# Binding the exposed tryptophan site of a thioredoxin

The chemical problem at this site was to cover exposed nonpolar rings while satisfying the polar groups around them. The target, a thioredoxin family protein from Sulfobacillus harzensis, presented P18, W19 and P22 alongside charged R21 and D47, with loop backbone available for hydrogen bonding at L61 and Q79.

Target sequence: MPENFLAMPDVVLDFWAPWCRPCRALAPIVERWEQDGLVPVIRINVDQNPEAAGQFGVQGLPTLIHLRQGQEVGRATGQRPEPELKRALNLS

Starting design, an 86-residue minibinder: QSPEEIEALERMVERVRESGEGSIELRVVKYETEEDGEKVVRYAFVAYDYKNDAVLIRIKFEDEDDVDEFAEELGLRPKKDYVVVD

The two are predicted to dock like this:
């Protein structure tokens, strides 16, 4: 992986692809989280990073994975209402 | 595209045809992407999960005729047994 997100104390990984239409709907929500300072976000294009998708067991897109100190503390698959995403990701 | 991804999509197509209903819909997505610094148009045959609003499996093609041939090999009628979106 080109980025060292496992060393970050707090991060959300956003697995997406250009052919994934639900990913387009999710993008503004995740972007706002980053702009509001809720959590840093790293966007991972699965066509360009297939090994990362495999490493995290990503089977559907979009998939968001919340890491704290390199440990998965939550994940959400699919475009869903923001409150459901936050609960699945353990974001407060 | 890996042989495992092709087999997975083939199995998904068969399940959709057998059930006739479920949360899975077959779609073709026409999309723009960047390859070697150039913008290109590609096509993805996908399995879309209505329940979770998620894309589960895809096979990529460079043009629409290849998609039509693939669909016919699976026993699907091009543009009849799936929707095309962009």
């Amino acid at each position: 992986m080109p980025e060292n997100f496992l060393a970050m104390p707090d991060v959300v990984l956003d697995f997406w692809a250009p052919w994934c239409r639900p990913c387009r709907a999710l993008a503004p929500i995740v972007e706002r989280w980053e702009q509001d300072g809720l959590v840093p976000v790293i966007r991972i294009n699965v066509d360009q990073n297939p090994e990362a998708a495999g490493q995290f067991g990503v089977q559907g897109l979009p998939t968001l994975i919340h890491l704290r100190q390199g440990q998965e503390v939550g994940r959400a698959t699919g475009q869903r209402p923001e409150p459901e995403l936050k609960r699945a990701l353990n974001l407060s | 595209q890996s042989p495992e991804e092709i087999e997975a999509l083939e199995r998904m197509v068969e399940r959709v045809r057998e059930s006739g209903e479920g949360s899975i819909e077959l779609r073709v997505v026409k999309y723009e992407t960047e390859e070697d610094g150039e913008k290109v148009v590609r096509y993805a045959f996908v399995a879309y999960d209505y329940k979770n609003d998620a894309v589960l499996i895809r096979i990529k093609f460079e043009d629409e005729d290849d998609v039509d041939e693939f669909a016919e090999e699976l026993g699907l009628r091009p543009k009849k047994d799936y929707v095309v979106v962009d």

All structures and binding outcomes here are computed predictions, with no measurements behind them. Substitutions always refer to the binder.

## 1. Y31→N + N52→D + V55→S

Binder Y31 lay against target P18 and W19, and N52 grazed target T77, G78 and Q79. Binder V55 covered target W19, C20 and P22 and shared a backbone hydrogen bond with L61. Together, the substitutions were predicted to worsen binding greatly. No reliable complex emerged, plausibly because small polar side chains made poor cover for the target's rings.

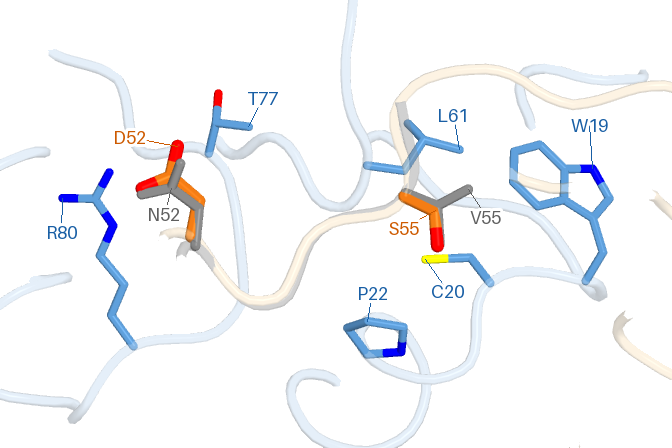
V55→S and N52→D near target W19, C20, P22, L61 and T77, with old side chains gray, new ones orange and target residues blue. Here and below, any dashes link polar atoms that lie close in one sampled model; the text follows the consensus of the predictions, so the two can differ.

## 2. E32→M + K60→H + D86→Y

Binder E32 brushed target P18, K60 formed a salt bridge with target D47, and the backbone of D86 hydrogen-bonded to target R21. In the model, this set appeared to impair binding. M32 and Y86 kept their predecessors' contacts, but H60 made no lasting contact. Histidine is shorter than lysine and mostly neutral, so the missing salt bridge was the likeliest cost.

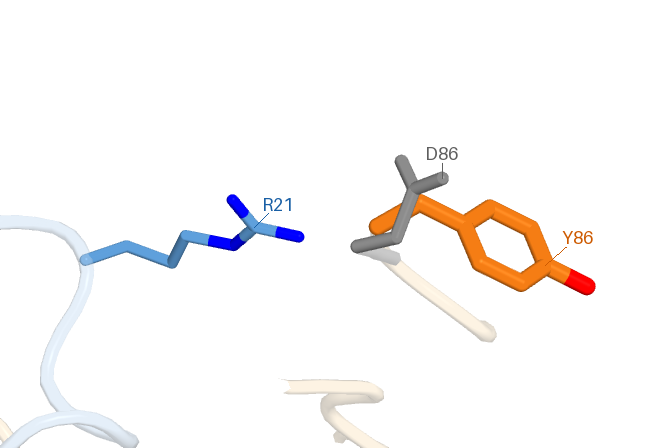
D86→Y beside target R21.

## 3. V46→L + L56→Y + K60→E

Binder V46 lightly touched target W19, L56 skimmed target Q59 and G60, and K60 paired with target D47. With these substitutions, predicted engagement was weaker. L46 and Y56 pressed closer to their partners, but the salt bridge disappeared, binder V29 and A44 left target W19, and binder Y48 left target P22. An acid near D47 and crowding by the larger side chains could both have contributed.

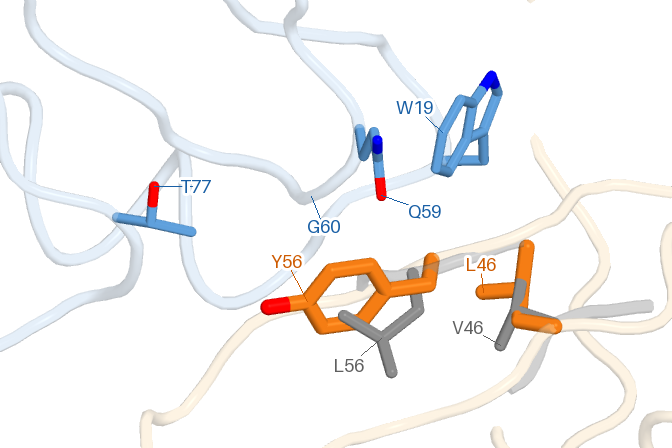
L56→Y and V46→L with target W19, Q59, G60 and T77.

## 4. N52→Q + D53→N + E64→R

Binder N52 grazed target T77 to Q79, while helical E64 had no stable contact. Binder D53, in the third strand, rested on target P22 and Q79 and made a backbone hydrogen bond with the latter. The computed binding outlook was positive, and this variant became the running best.

N53 gave up the P22 contact but kept the backbone pairing and added a side-chain hydrogen bond to the Q79 backbone. An amide can donate to a carbonyl, which a carboxylate cannot. That was a plausible source of the gain, though not an isolated one; Q52 and R64 added no contacts.

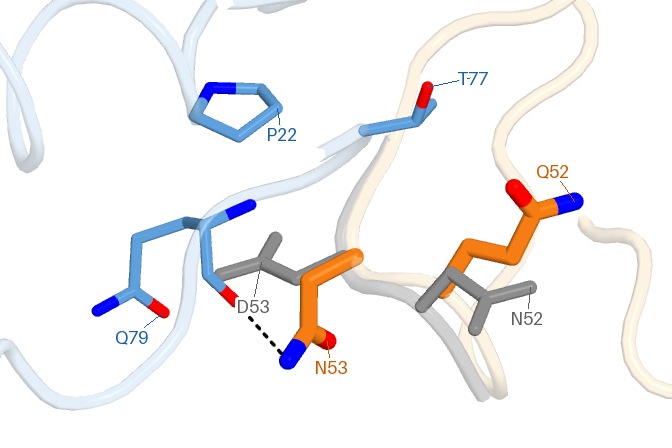
D53→N and N52→Q with target P22, T77 and Q79.

## 5. A54→T + R58→P

Binder A54 sat lightly against target P22, L61, T77 and G78. Binder R58 leaned on target W19 and formed a salt bridge with D47. The pair was expected to worsen binding. T54 settled against target T77 and P58 still met W19, but the arginine's salt bridge was gone. Binder V29 and A44 also left W19, and K60 no longer nestled against D47. Branched threonine may have fitted poorly, or proline may have strained the loop.

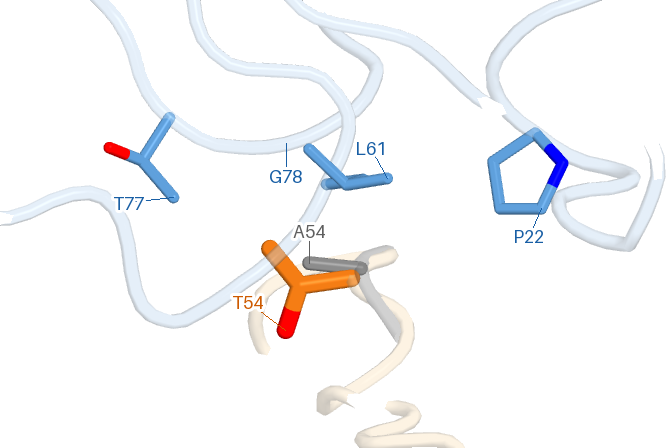
A54→T among target P22, L61, T77 and G78.

## 6. V29→M + E32→S + Q52→H

Binder V29 rested on target W19, while E32 and Q52 had only glancing contacts, with target P18 and T77 to Q79 respectively. These substitutions appeared to impair predicted binding severely. The complex could not be modelled with confidence. Exchanging a compact, strand-favoring valine for a long methionine beside W19 was one possible cause.

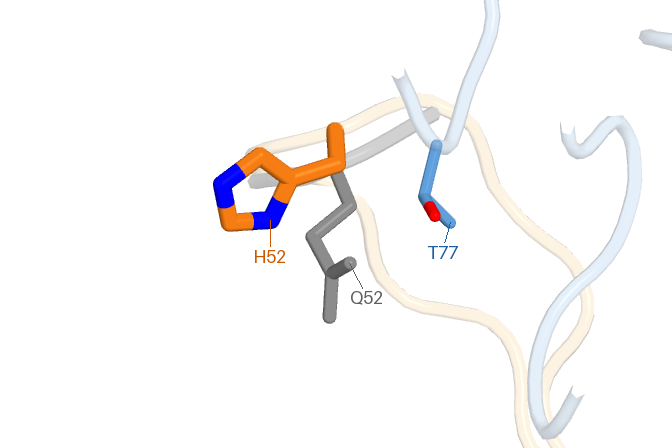
Q52→H near target T77.

## 7. I57→G + R58→P

Binder I57, in the loop after the third strand, had no persistent contact, while R58 touched target W19 and paired with D47. Once the binder took on both substitutions, its modelled engagement was enhanced, and this variant became the running best.

P58 lay against target W19 and G57 brushed it. Binder V46 closed onto W19 and L56 onto target Q59, while A44 drew away from W19. Binder K60 lost its close packing with D47 but kept the salt bridge. Since the same proline fared worse in variant 5, context mattered: flexible glycine may have let the loop accommodate the rigid ring, or T54 may have been the earlier liability.

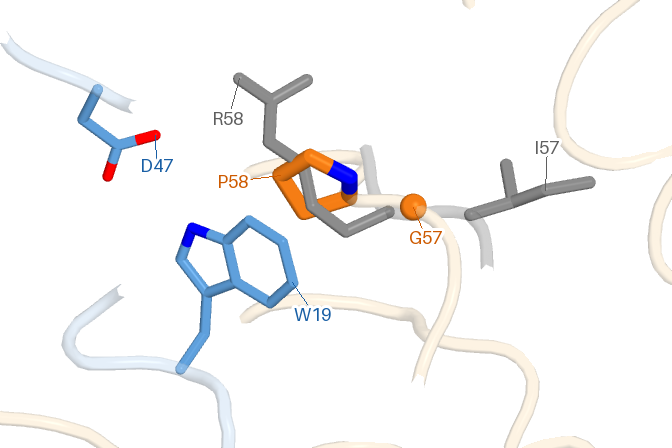
R58→P and I57→G with target W19 and D47.

## 8. K30→R + V55→A

Binder K30 made no regular contact, whereas V55 covered target W19, C20 and P22 and paired with the L61 backbone. The predicted outlook was neutral, and the running best stood. A55 kept all the valine's partners, R30 grazed target R21, and binder L56 gained contact with target G60. A methyl group apparently sufficed at position 55 in this setting.

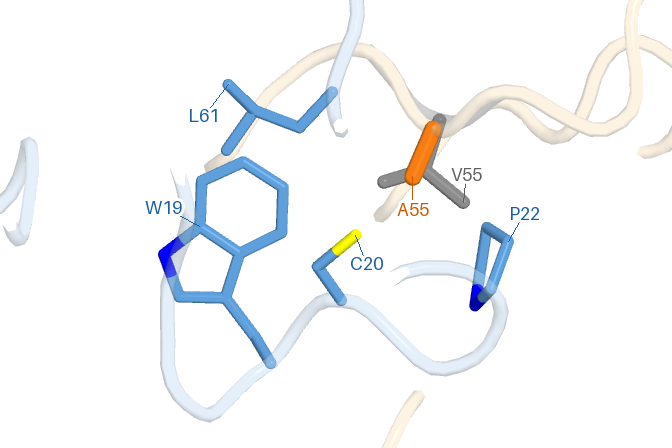
V55→A with target W19, C20, P22 and L61.

## 9. V46→H + Y50→E + L56→R

Binder V46 lay against target W19 and L56 against target Q59, while Y50 had no lasting contact. This combination was predicted to worsen binding sharply. No dependable binding geometry was found. Polar histidine and charged arginine may have been ill suited to these nonpolar positions, though their effects could not be separated from that of E50.

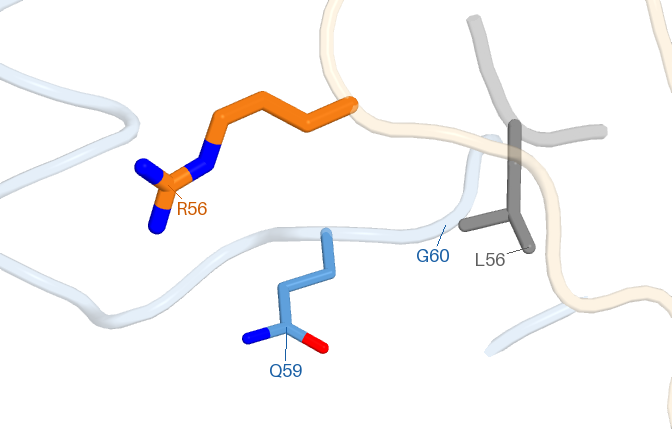
L56→R near target Q59 and G60, with the variant overlaid on the earlier design's pose.

## 10. E10→R + E25→K

Neither binder E10, in the first helix, nor E25, in the first strand, contacted the target consistently. Reversing both charges appeared to impair modelled binding greatly. The new residues made no stable contacts either, yet the binder shifted. Its V29 left target W19 and R21, and its N53 lost the side-chain bond to target Q79. Direct contacts did not explain the shift; altered overall charge or folding might have.

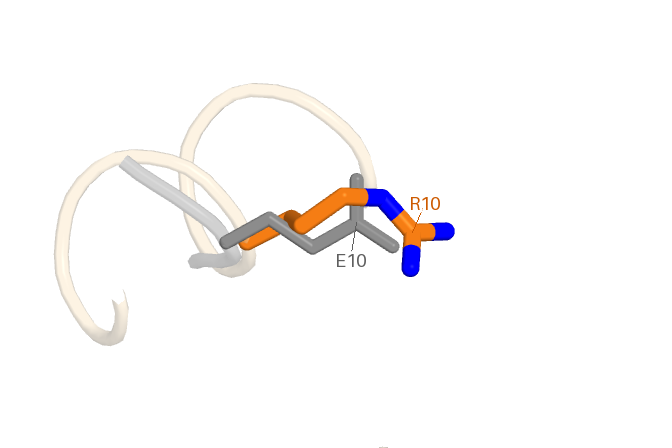
E10→R with the old binder overlaid on the new pose and no target residue near enough to draw.

## 11. L56→M + K60→R

Binder L56 rested on target Q59, and K60 paired with target D47. With this pair, predicted engagement was roughly preserved, leaving the running best in place. R60 maintained the salt bridge, suggesting that either long cation could serve. M56 only skimmed target W19, Q59 and G60, while binder V29 lost target R21 and V55 lost target P22.

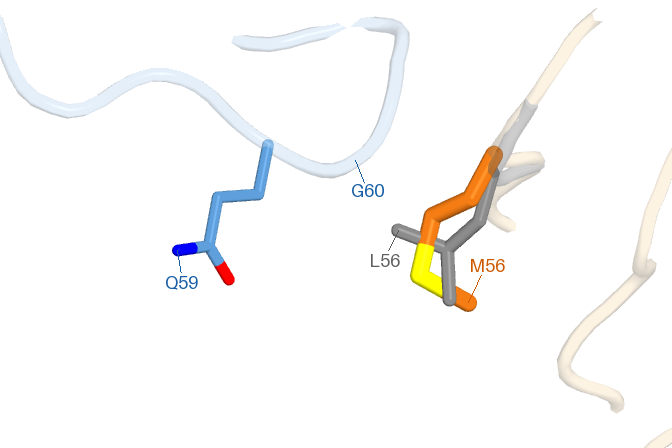
L56→M beside target Q59 and G60.

## 12. Y31→V + N53→L + P58→L

Binder Y31 covered target P18 and W19, N53 hydrogen-bonded to target Q79, and P58 met target W19. The computed outlook was strongly negative. The model gave no trustworthy complex. Valine lacks tyrosine's broad ring and leucine lacks asparagine's amide, so both ends of the interface may have suffered at once.

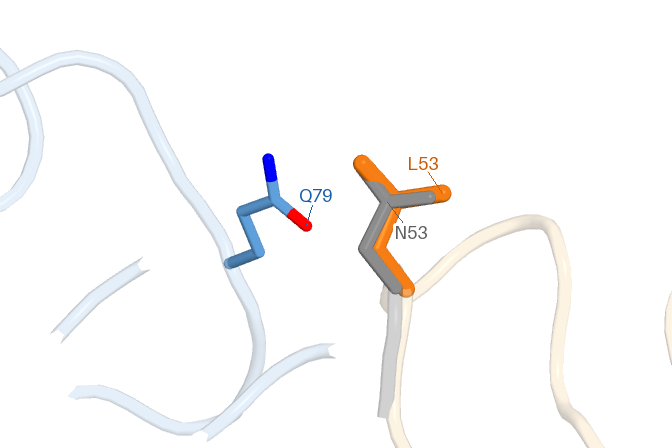
N53→L beside target Q79.

## 13. Y48→V + P58→F

Binder Y48 sat against target P22, and P58 against target W19. These substitutions were expected to worsen binding substantially. F58 still reached W19, but V48 fell out of contact. Binder V46 left W19, L56 left target Q59, and N53 lost its side-chain bond to target Q79.

New contacts from binder A44 to W19, N53 to P22 and the Q52 backbone to Q79 did not compensate. Valine was probably too short, and phenylalanine may have reshaped the loop.

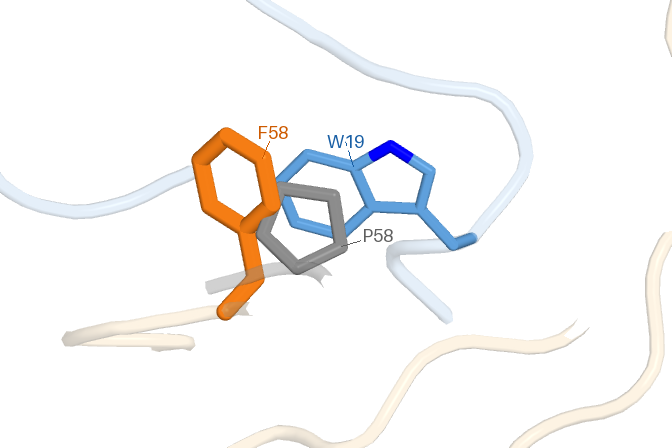
P58→F beside target W19.

## 14. L56→N + D86→N

Binder L56 leaned on target Q59, and terminal D86 bonded through its backbone to target R21. The pair appeared to weaken predicted binding markedly. The binder adopted a different pose, with N56 just grazing Q59 and N86 detached. Lost nonpolar surface at 56 was a plausible cause. Lost charge at 86 was less persuasive, since neutral tyrosine had kept that bond in variant 2.

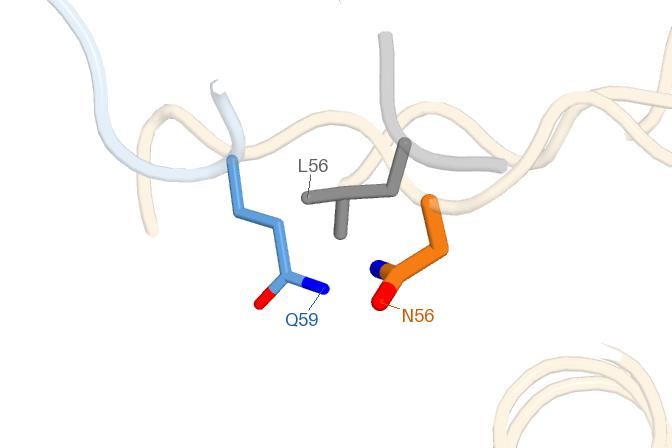
L56→N near target Q59, with the old binder overlaid on the new pose.

## 15. Y31→Q + L56→Y + D86→E

Binder Y31 covered target P18 and W19, L56 met target Q59, and D86 bonded to target R21. With these substitutions, modelled engagement was heavily impaired. Q31 only brushed W19 and E86 lost its contact. Binder V29 left W19 and R21, and T33 left P18, although Y56 reached target Q59 and G60 and binder Q52 gained a backbone bond to target Q79. Losing the ring at 31 probably loosened the first strand, consistent with variants 1 and 12.

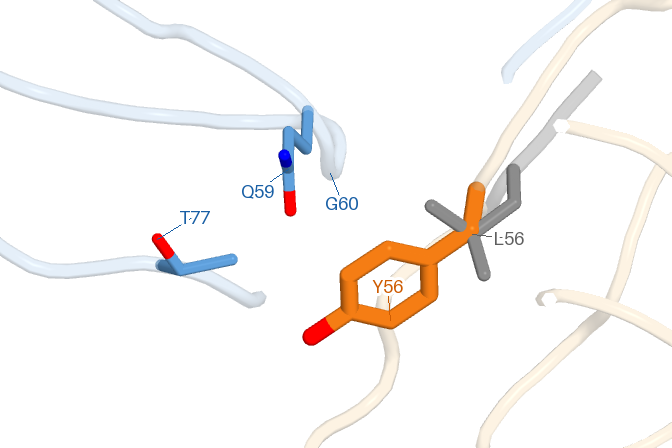
L56→Y with target Q59, G60 and T77.

## 16. A44→F + A54→P + V85→I

Binder A44 lightly touched target W19, A54 grazed target P22, L61, T77 and G78, and V85 rested on target R21. The predicted outlook was strongly negative. No credible complex was obtained. Proline lacks a backbone NH and could have distorted the strand that paired with the target, while phenylalanine may have crowded W19.

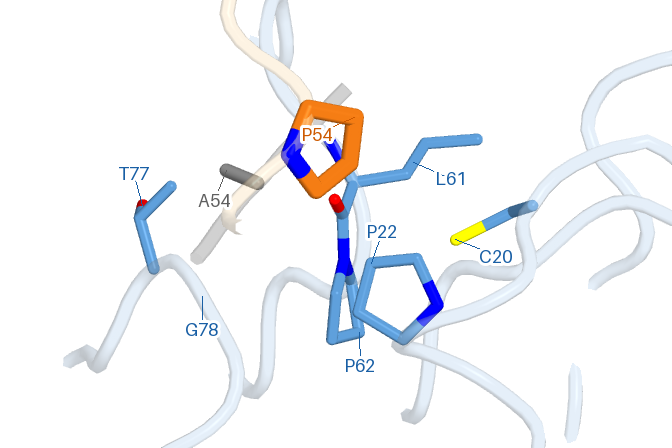
A54→P near target C20, P22, L61, P62, T77 and G78, with the variant overlaid on the earlier design's pose.

## What the predictions favor

The best design overall was variant 7, carrying N52→Q + D53→N + E64→R + I57→G + R58→P. It was predicted to bind far better than the start, with a confidently modelled interface.

Final design: QSPEEIEALERMVERVRESGEGSIELRVVKYETEEDGEKVVRYAFVAYDYKQNAVLGPIKFEDRDDVDEFAEELGLRPKKDYVVVD

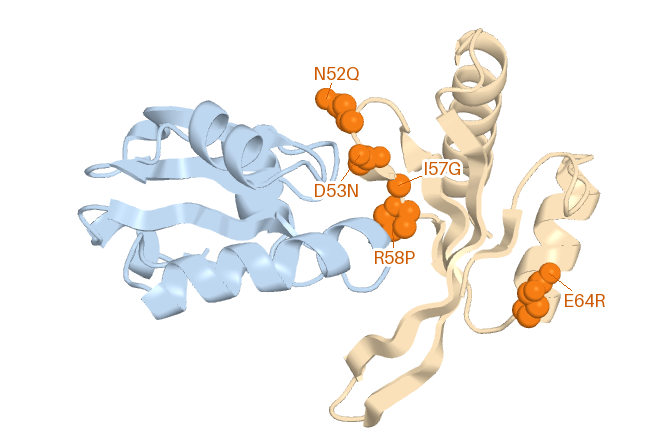
The whole final complex, with the target pale blue, the binder pale orange and side chains that differ from the start as orange spheres.

The predictions favored a close nonpolar cover for target P18, W19 and P22: tyrosines at binder 31 and 48, valines at 29 and 46, T33 beside P18, valine or alanine at 55, and proline at 58 preceded by glycine. Leucine or methionine suited binder 56, beside target Q59.

They also favored polar anchors around that cover. The binder's third strand paired with the target backbone from 55 to L61 and from 53 to Q79, with asparagine at 53 adding a side-chain bond. Lysine or arginine at binder 60 met target D47, while binder V85 and the backbone of D86 held target R21.

The models argued against removing either tyrosine ring or the positive charge at 60, enlarging A54, putting polar side chains at 46, 55 or 56, and reversing the charges at 10 and 25 together. Every variant combined substitutions, so these preferences for individual positions remained inferences.